Designing a Minibinder for a HutD-Family Protein

A surface that mixes oily and charged groups poses a double problem: a binder must cover the nonpolar patches without stripping water from charges that it cannot pair. The site considered here, on a HutD-family protein from Rhodospirillales, was of this kind, with arginine-bearing strands lying beside loops that carried phenylalanine, tryptophan and lysine.

Target sequence: MSRMKVLGPKDYQRMPWKNGQGMTTEIARFPADGFGRFQWRVSIADVVSAGAFSAFTGYDRLIACIEGEGMTLTVDGGPPEAVAREAQPFFFSGDAAVTCDLIGGPTRDFNLIVDRARMGGDMIRLRGGENWAGGADDTIVLVYALRGSVQVHTGDAETRLTEDNTARIDGEAVAVTVGPGAEALISVVTVQDTAEDDGEV

Starting binder, 77 residues: MSPVEKFLEDVLKEKNYNADDAFILADEFFKENLDKGIYTPEEALKVVEEFLEIYKGKDAFFEFYLEQLIKHIKKRI

Folding the sequences together gives this model.
């Protein structure tokens, strides 16, 4: 219990888009009390129209479709890359010029954005009956329960995550099990040691 | 027009940058103007609160933005 934090919709920060056409739900960021720039952020975005993605220079991004038919991303004028429900999370540089086109109607995506100089990011989609184990002294793991039964176990605690809740586990091993018909998205942030940084996040 | 008023009007008028850009710019503005002592947090707060009174109920993003600015300015007081 004390080593694992469980977040729910009441803990998330909802942000209207500047153009008024959608919302971003920020699940977590570091620093938590920061304003503007962050070292890492996990969020859900509602995408209702084609257009340009914001640049996040100096960051790496992972994105996965969690609702709707998804989108295609054109990264630096390259070939369209699919971000759809059946696809694995897609990695791209925040430095890139990115535009999107919707495959169908409105869609929702799950995002991990990390400061490339300080950390690496990974995202895992876990579906019915699958298990995942990870986490270490230098990681932050966020387990988002997209649907169904999601069980999270650490050495100190275990919980059954309610849908739309997130478990945050800092600096320890974690195991995740999803039940039949369930789905989770796991964000893994790994702190990279540098001469100026002791690995604080 | 004060630097805080000018900044807020520029954010309101900008057609192309998103919410994250606007918050990054606010953070940079506070560092360059409040943290360096060029403008007091109390002066900035007054201007932002006046803008919030004008724009509440009129622009969902800008209202949210101003509320977040108020919270962060108050941390500097």
């Amino acid at each position: 219990m004390s080593r694992m934090k469980v977040l729910g919709p009441k803990d998330y920060q909802r942000m209207p888009w500047k153009n008024g056409q959608g919302m971003t739900t920020e699940i977590a960021r570091f620093p938590a009390d920061g304003f503007g720039r962050f070292q890492w952020r996990v969020s859900i975005a509602d995408v209702v129209s084609a257009g340009a993605f914001s640049a996040f220079t100096g960051y790496d991004r992972l994105i996965a479709c969690i609702e709707g038919e998804g989108m295609t991303l054109t990264v630096d004028g390259g070939p369209p890359e699919a971000v759809a429900r059946e696809a694995q999370p897609f990695f791209f540089s925040g430095d890139a010029a990115v535009t999107c086109d919707l495959i169908g109607g409105p869609t929702r995506d799950f995002n991990l954005i990390v400061d490339r100089a300080r950390m690496g990011g990974d995202m895992i989609r876990l579906r019915g009956g699958e298990n995942w184990a990870g986490g270490a002294d230098d990681t932050i793991v966020l387990v988002y329960a997209l649907r169904g039964s999601v069980q999270v176990h650490t050495g100190d605690a275990e919980t059954r995550l309610t849908e739309d809740n997130t478990a945050r586990i800092d600096g320890e091993a974690v195991a995740v099990t999803v039940g039949p018909g369930a789905e989770a998205l796991i964000s893994v942030v790994t702190v990279q040691d540098t001469a100026e940084d002791d690995g604080e996040v | 027009m004060s630097p805080v008023e000018k900044f807020l009007e520029d954010v309101l008028k900008e057609k192309n940058y998103n919410a994250d850009d606007a918050f990054i710019l606010a953070d940079e503005f506070f560092k360059e103007n409040l943290d360096k002592g060029i403008y007091t947090p109390e002066e900035a707060l007054k201007v932002v609160e006046e803008f919030l009174e004008i724009y509440k109920g009129k622009d969902a993003f800008f209202e949210f933005y101003l509320e977040q600015l108020i919270k962060h300015i108050k941390k500097r007081i």

In the starting model, binder helices 2 and 4 met around target F35, and binder D20 formed a salt bridge with target R41. Helix 4 also covered target M15 through K18. Below, target residues are always labelled as such, and all others belong to the binder. Every rise, fall or lack of change described here was a computational estimate, as was every structure, and none was measured.

1. The first design combined F23→Y in helix 2 with F64→I in helix 4, and computed binding stayed about level. F23 had rested against target F35. Tyrosine kept that contact, reached target R29 and R41, and hydrogen-bonded to target E26. I64 still touched target M15 and P16 but no longer reached target Q13, and the binder shifted on the site. A gain may have offset a loss, or both replacements may have been neutral. The starting sequence remained the best design so far.

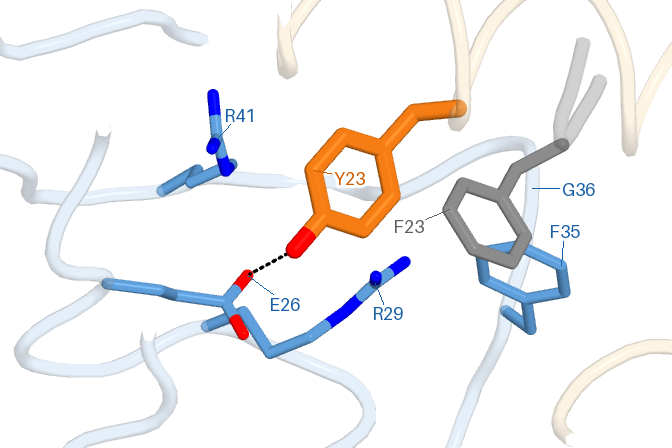
F23→Y, with the old side chain in gray, the new one in orange, and target E26, R29, F35 and R41 in blue. Each close-up shows one of several predicted models, with close polar atoms joined by dashes; some don't hold up in repeat predictions, and the text doesn't count them.

2. With L12→D in helix 1 and D20→L in helix 2, computed binding went down sharply. L12 had only grazed target K18, whereas D20 had paired with target R41 and lain against target F56. The variant could not be placed reliably, so its contacts were unknown. Leucine cannot balance an arginine's charge, which made the loss of the aspartate a plausible cause.

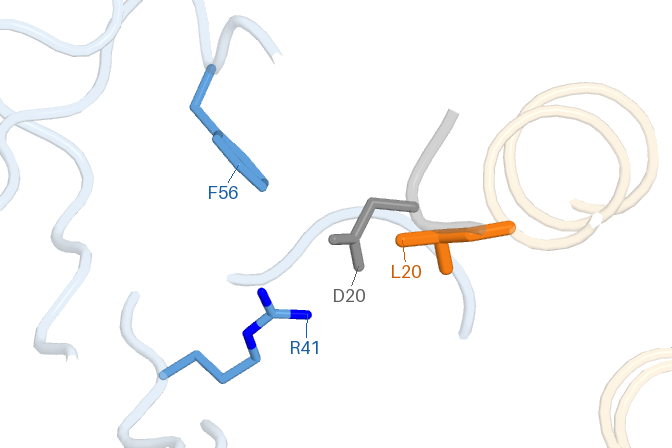
D20→L, superimposed on the earlier design's pose, beside target R41 and F56.

3. Pairing A19→V in helix 2 with L69→Y in helix 4 sent computed binding far down. A19 had brushed target P16, and L69 had leaned on target F35. No dependable binding arrangement emerged. Both replacements added bulk, so crowding was possible at either position.

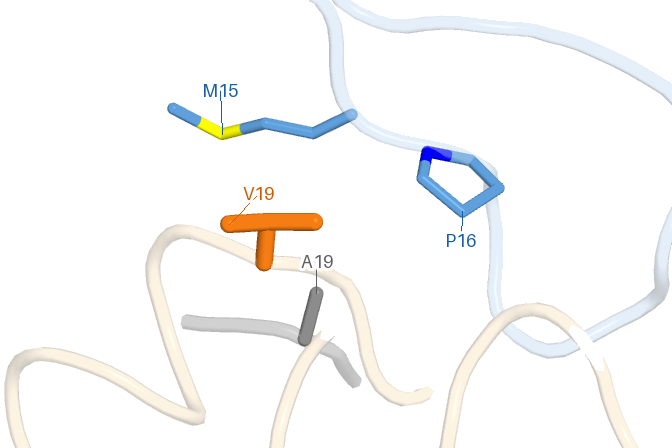
A19→V near target M15 and P16.

4. The replacements L12→Q in helix 1 and F61→L in helix 4 brought computed binding down. The F61 ring had spanned target P16, W17 and K18, while L12 had been marginal to the interface. Leucine may have covered that stretch less well, although the variant's position was too uncertain to show this.

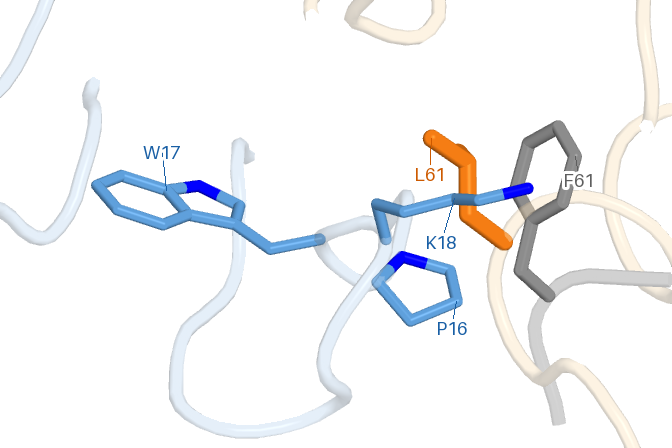
F61→L alongside target P16, W17 and K18.

5. When K36→E in helix 2 accompanied Y65→F in helix 4, computed binding went up markedly. Residue 36 had no lasting target contact in either form. Y65 had also lacked one, but F65 settled against target F35. Removing the hydroxyl probably let the ring enter a nonpolar setting without burying a polar group, though a contribution from E36 could not be excluded. Elsewhere, L12 and Y17 gained hydrogen bonds involving the backbone with target K18, as did K15 with target N19, while N18 lost its bond to target S54. This became the best design so far, and both replacements were carried forward.

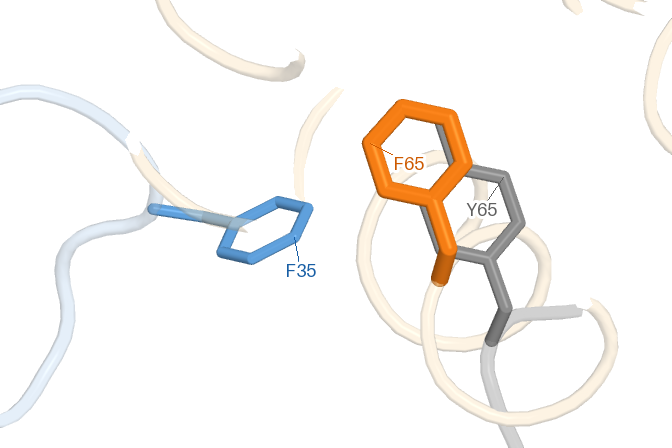
Y65→F next to target F35.

6. F61→R and F65→L, both in helix 4, drove computed binding steeply down. They removed the rings that had met target W17 and K18 (from F61) and target F35 (from F65), and no trustworthy complex was predicted. Lost aromatic surface was a likely cause, perhaps compounded by a positive charge near target K18.

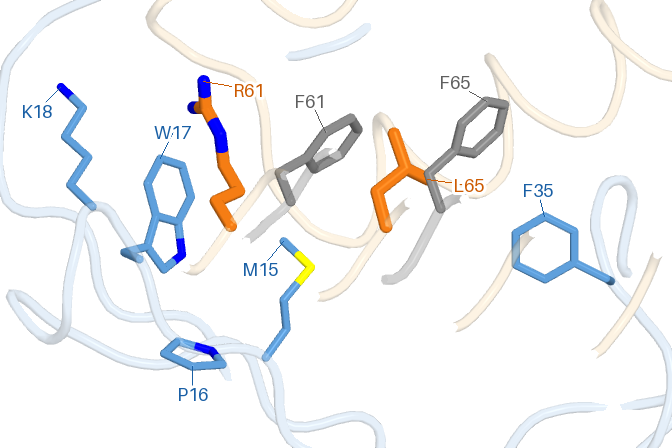
F61→R and F65→L with target P16, W17, K18 and F35.

7. The next design carried D20→G and F65→Y, and its computed binding went down a long way. In the best design so far, D20 bridged target R41 and R61 and touched target F56. Glycine offers neither charge nor side-chain surface and tends to weaken helices, while tyrosine restored the hydroxyl at position 65. With the binder's placement unresolved, either could have been responsible.

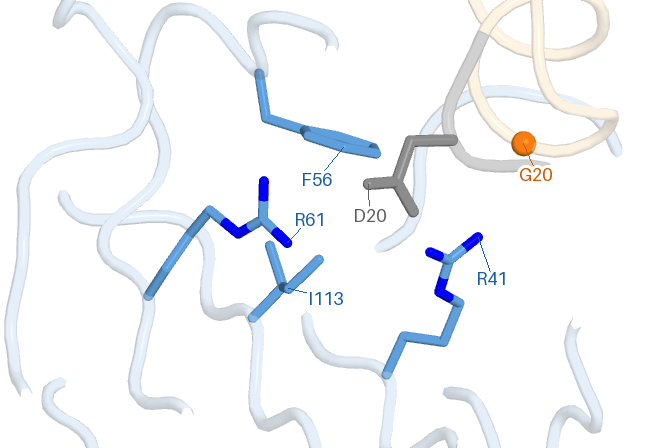
D20→G among target R41, F56, R61 and I113.

8. Combining F65→Y with Q68→K in helix 4 took computed binding down heavily. Both original residues had touched target F35. Y65 made no persistent contact, and K68 instead hydrogen-bonded to target Q13. The binder moved, and K15 and Y17 lost their bonds to the target loop. This partial reversal of design 5, with E36 still present, supported a role for F65 without isolating it.

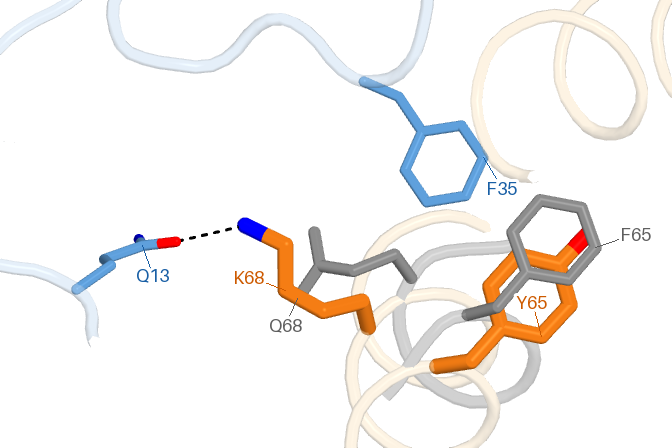
Q68→K and F65→Y with target Q13 and F35.

9. In the loop before helix 2, K15→F and Y17→L were made together, and computed binding went down substantially. Backbone hydrogen bonding from K15 to target N19 and from Y17 to target K18 gave way to glancing contacts, and V11 lost its bond to target K18. Side chains can influence backbone bonds by shaping a loop, which may have happened here.

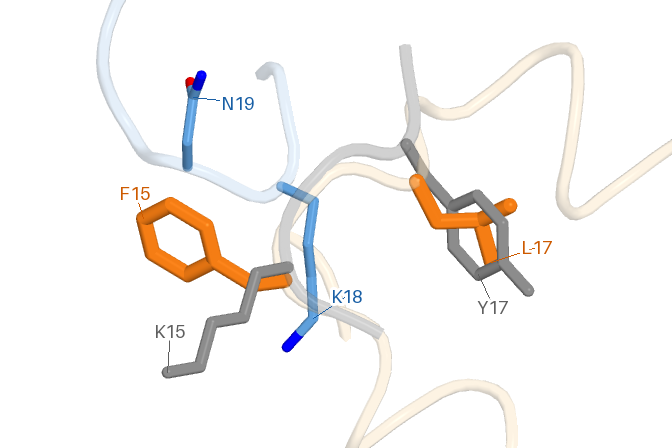
Y17→L and K15→F beside target K18 and N19.

10. With D21→G and F23→K in helix 2, computed binding went far down. D21 had hydrogen-bonded to target S54, and F23 had occupied a pocket lined by target M15, R29, F35, G36 and F38. The new complex was too uncertain to interpret. Lysine may have been repelled by target R29, and glycine may have loosened the helix.

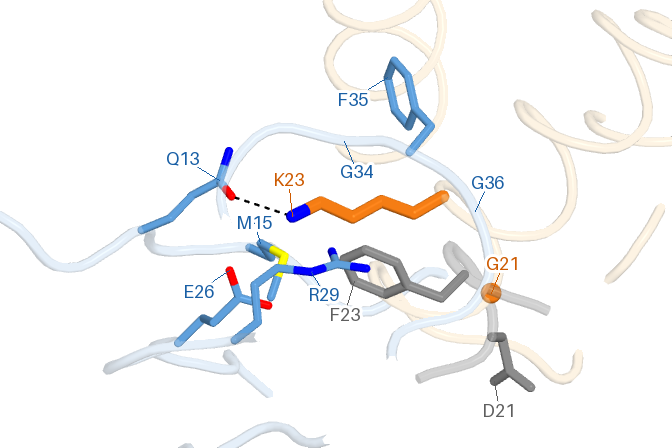
F23→K and D21→G, shown with target M15, E26, R29, F35 and G36.

11. F23→M, joined by A44→V in helix 3, pushed computed binding sharply down. Methionine touched target F35, G36, F38 and R41 but missed target M15 and R29, and D20 lost its salt bridge to target R61. A flexible chain probably filled the pocket less well than a flat ring. Residue 44 stayed out of steady contact, although valine could have disturbed the binder's own fold.

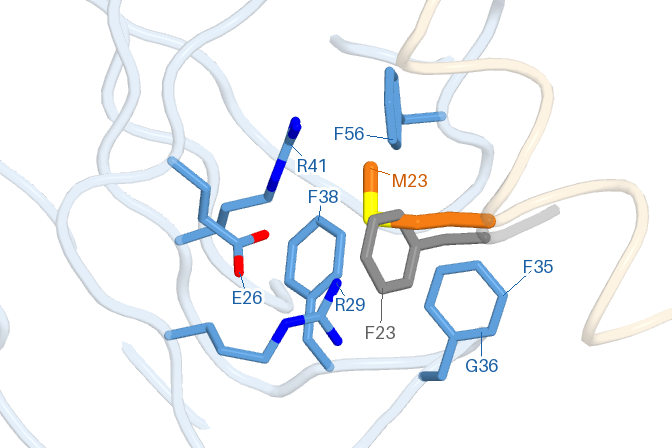
F23→M amid target R29, F35, G36, F38 and R41.

12. For F23→L with F30→S, both in helix 2, computed binding went down by a wide margin. Leucine, like methionine, met target F35, F38 and R41 while giving up target M15 and R29. Serine lost the faint contact of F30 with target F35, and L69 also left that ring. The nonpolar cover around this target loop appeared to have thinned.

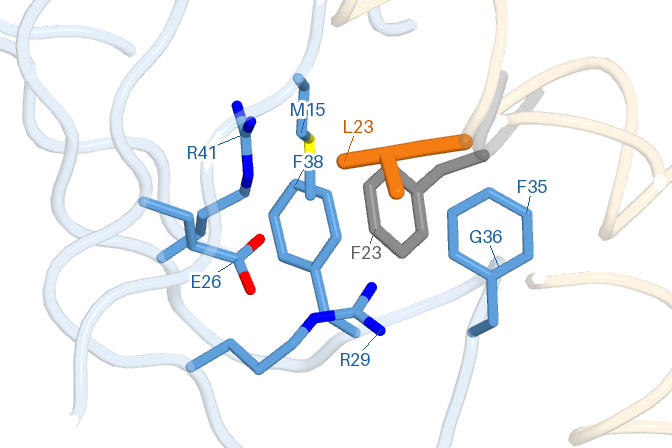
F23→L with target M15, R29, F35, F38 and R41.

13. D59→E, in the loop before helix 4, was paired with H72→D within that helix, and computed binding went down. Although glutamate kept the charge, the salt bridge to target K18 disappeared, suggesting that side-chain length mattered. D72 stayed against target G34 and F35, but its hydrogen bond went to the backbone of target F35 instead of target D33. K75 also lost its bond to target D33.

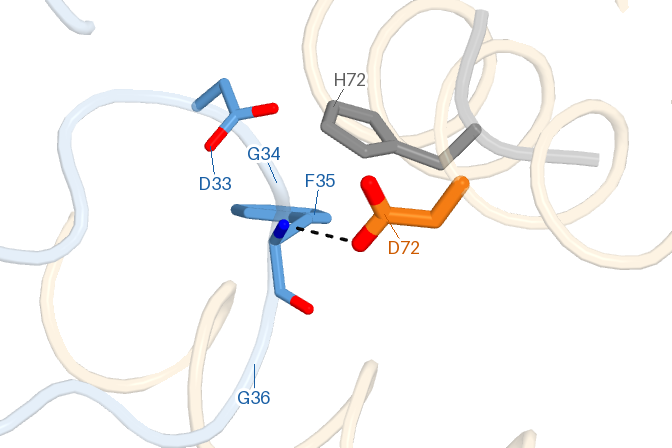
H72→D beside target D33, G34, F35 and G36.

14. A design bearing F23→H and F65→L saw computed binding go down. Histidine lost target M15 and R29 but stayed in the pocket, hydrogen-bonding to target R41 and the backbone of target G36. L65 no longer held target F35. The decline was milder than in designs 11 and 12, perhaps because a flat, polar ring partly substituted for phenylalanine. It was also milder than in design 6, which shared L65, hinting that R61 had been costly there.

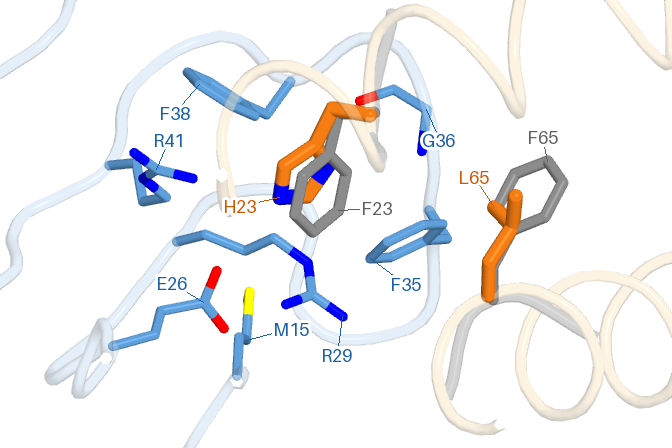
F23→H and F65→L with target M15, R29, F35, G36 and R41.

15. After A22→M and N33→F in helix 2, computed binding went up. Residue 22 touched target F35 before and after, while residue 33 had no stable target contact in either form. F23 now also reached target R41, and F64 reached target Q13. The longer methionine may have fitted more snugly beside target F35, but the contacts did not settle which replacement helped. Both were kept in the new best design so far.

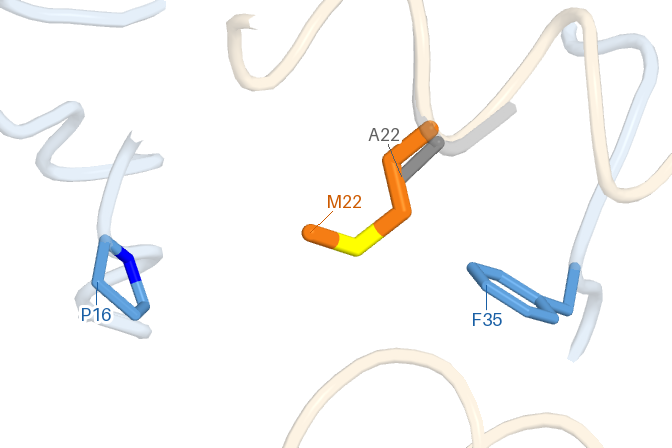
A22→M near target P16 and F35.

16. Introducing I24→E in helix 2 and A60→P in helix 4 sent computed binding steeply down. I24 had lain against target F56, whereas glutamate only skimmed target A55. Proline preserved the contact with target P16, but N16 lost a hydrogen bond to target Q21 and D20 its salt bridge to target R61. Either the lost nonpolar contact or proline's backbone constraint could have explained the fall.

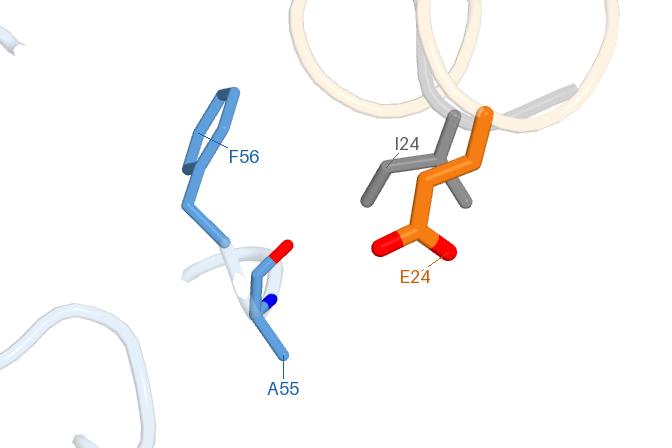
I24→E next to target A55 and F56.

17. With F23→E and Q68→G, computed binding went down. Glutamate gave up contact with target M15, F35 and R41 and approached the like charge of target E26, while G68 scarcely reached target F35, which glutamine had touched. E23 did form a salt bridge with target R29 and a hydrogen bond to the backbone of target G36, which may have limited the loss. Neither replacement was kept.

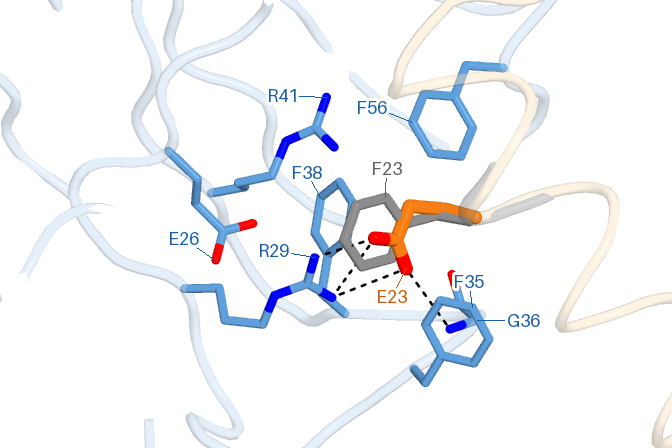
F23→E among target E26, R29, F35, G36 and F38.

The best design overall was design 15, which carried A22→M, N33→F, K36→E and Y65→F. Its computed binding was far above that of the start, and its interface was predicted with confidence.

Final sequence: MSPVEKFLEDVLKEKNYNADDMFILADEFFKEFLDEGIYTPEEALKVVEEFLEIYKGKDAFFEFFLEQLIKHIKKRI

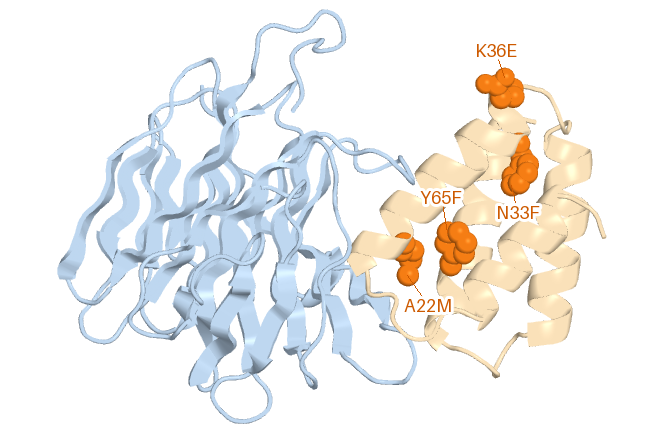
The final complex, with the target in pale blue, the binder in pale orange, and the side chains that differ from the start as orange spheres.

Because replacements came in pairs, the preferences of single positions remained inferences. The predictions favored a largely nonpolar enclosure for target F35, with phenylalanine at binder positions 23 and 65, supported by M22, A26, Q68, L69 and H72. At position 23, tyrosine appeared tolerable in the starting design. Designs with histidine or glutamate, which found polar partners, lost less than those with methionine, leucine or lysine. At position 65, designs with tyrosine or leucine consistently trailed those with phenylalanine.

Around this center, the predictions favored aspartate at position 20 for target R41 and R61, a nonpolar residue at 24 for target F56, aspartate at 59 for target K18, and an aromatic ring at 61 for target W17 and K18. They also favored preserving the segment from V11 to Y17, which hydrogen-bonded to target K18 and N19. The changes they counseled against were removing those aspartates, trading the central rings for aliphatic chains, and putting charge or glycine where a side chain had been covering the target's nonpolar surface.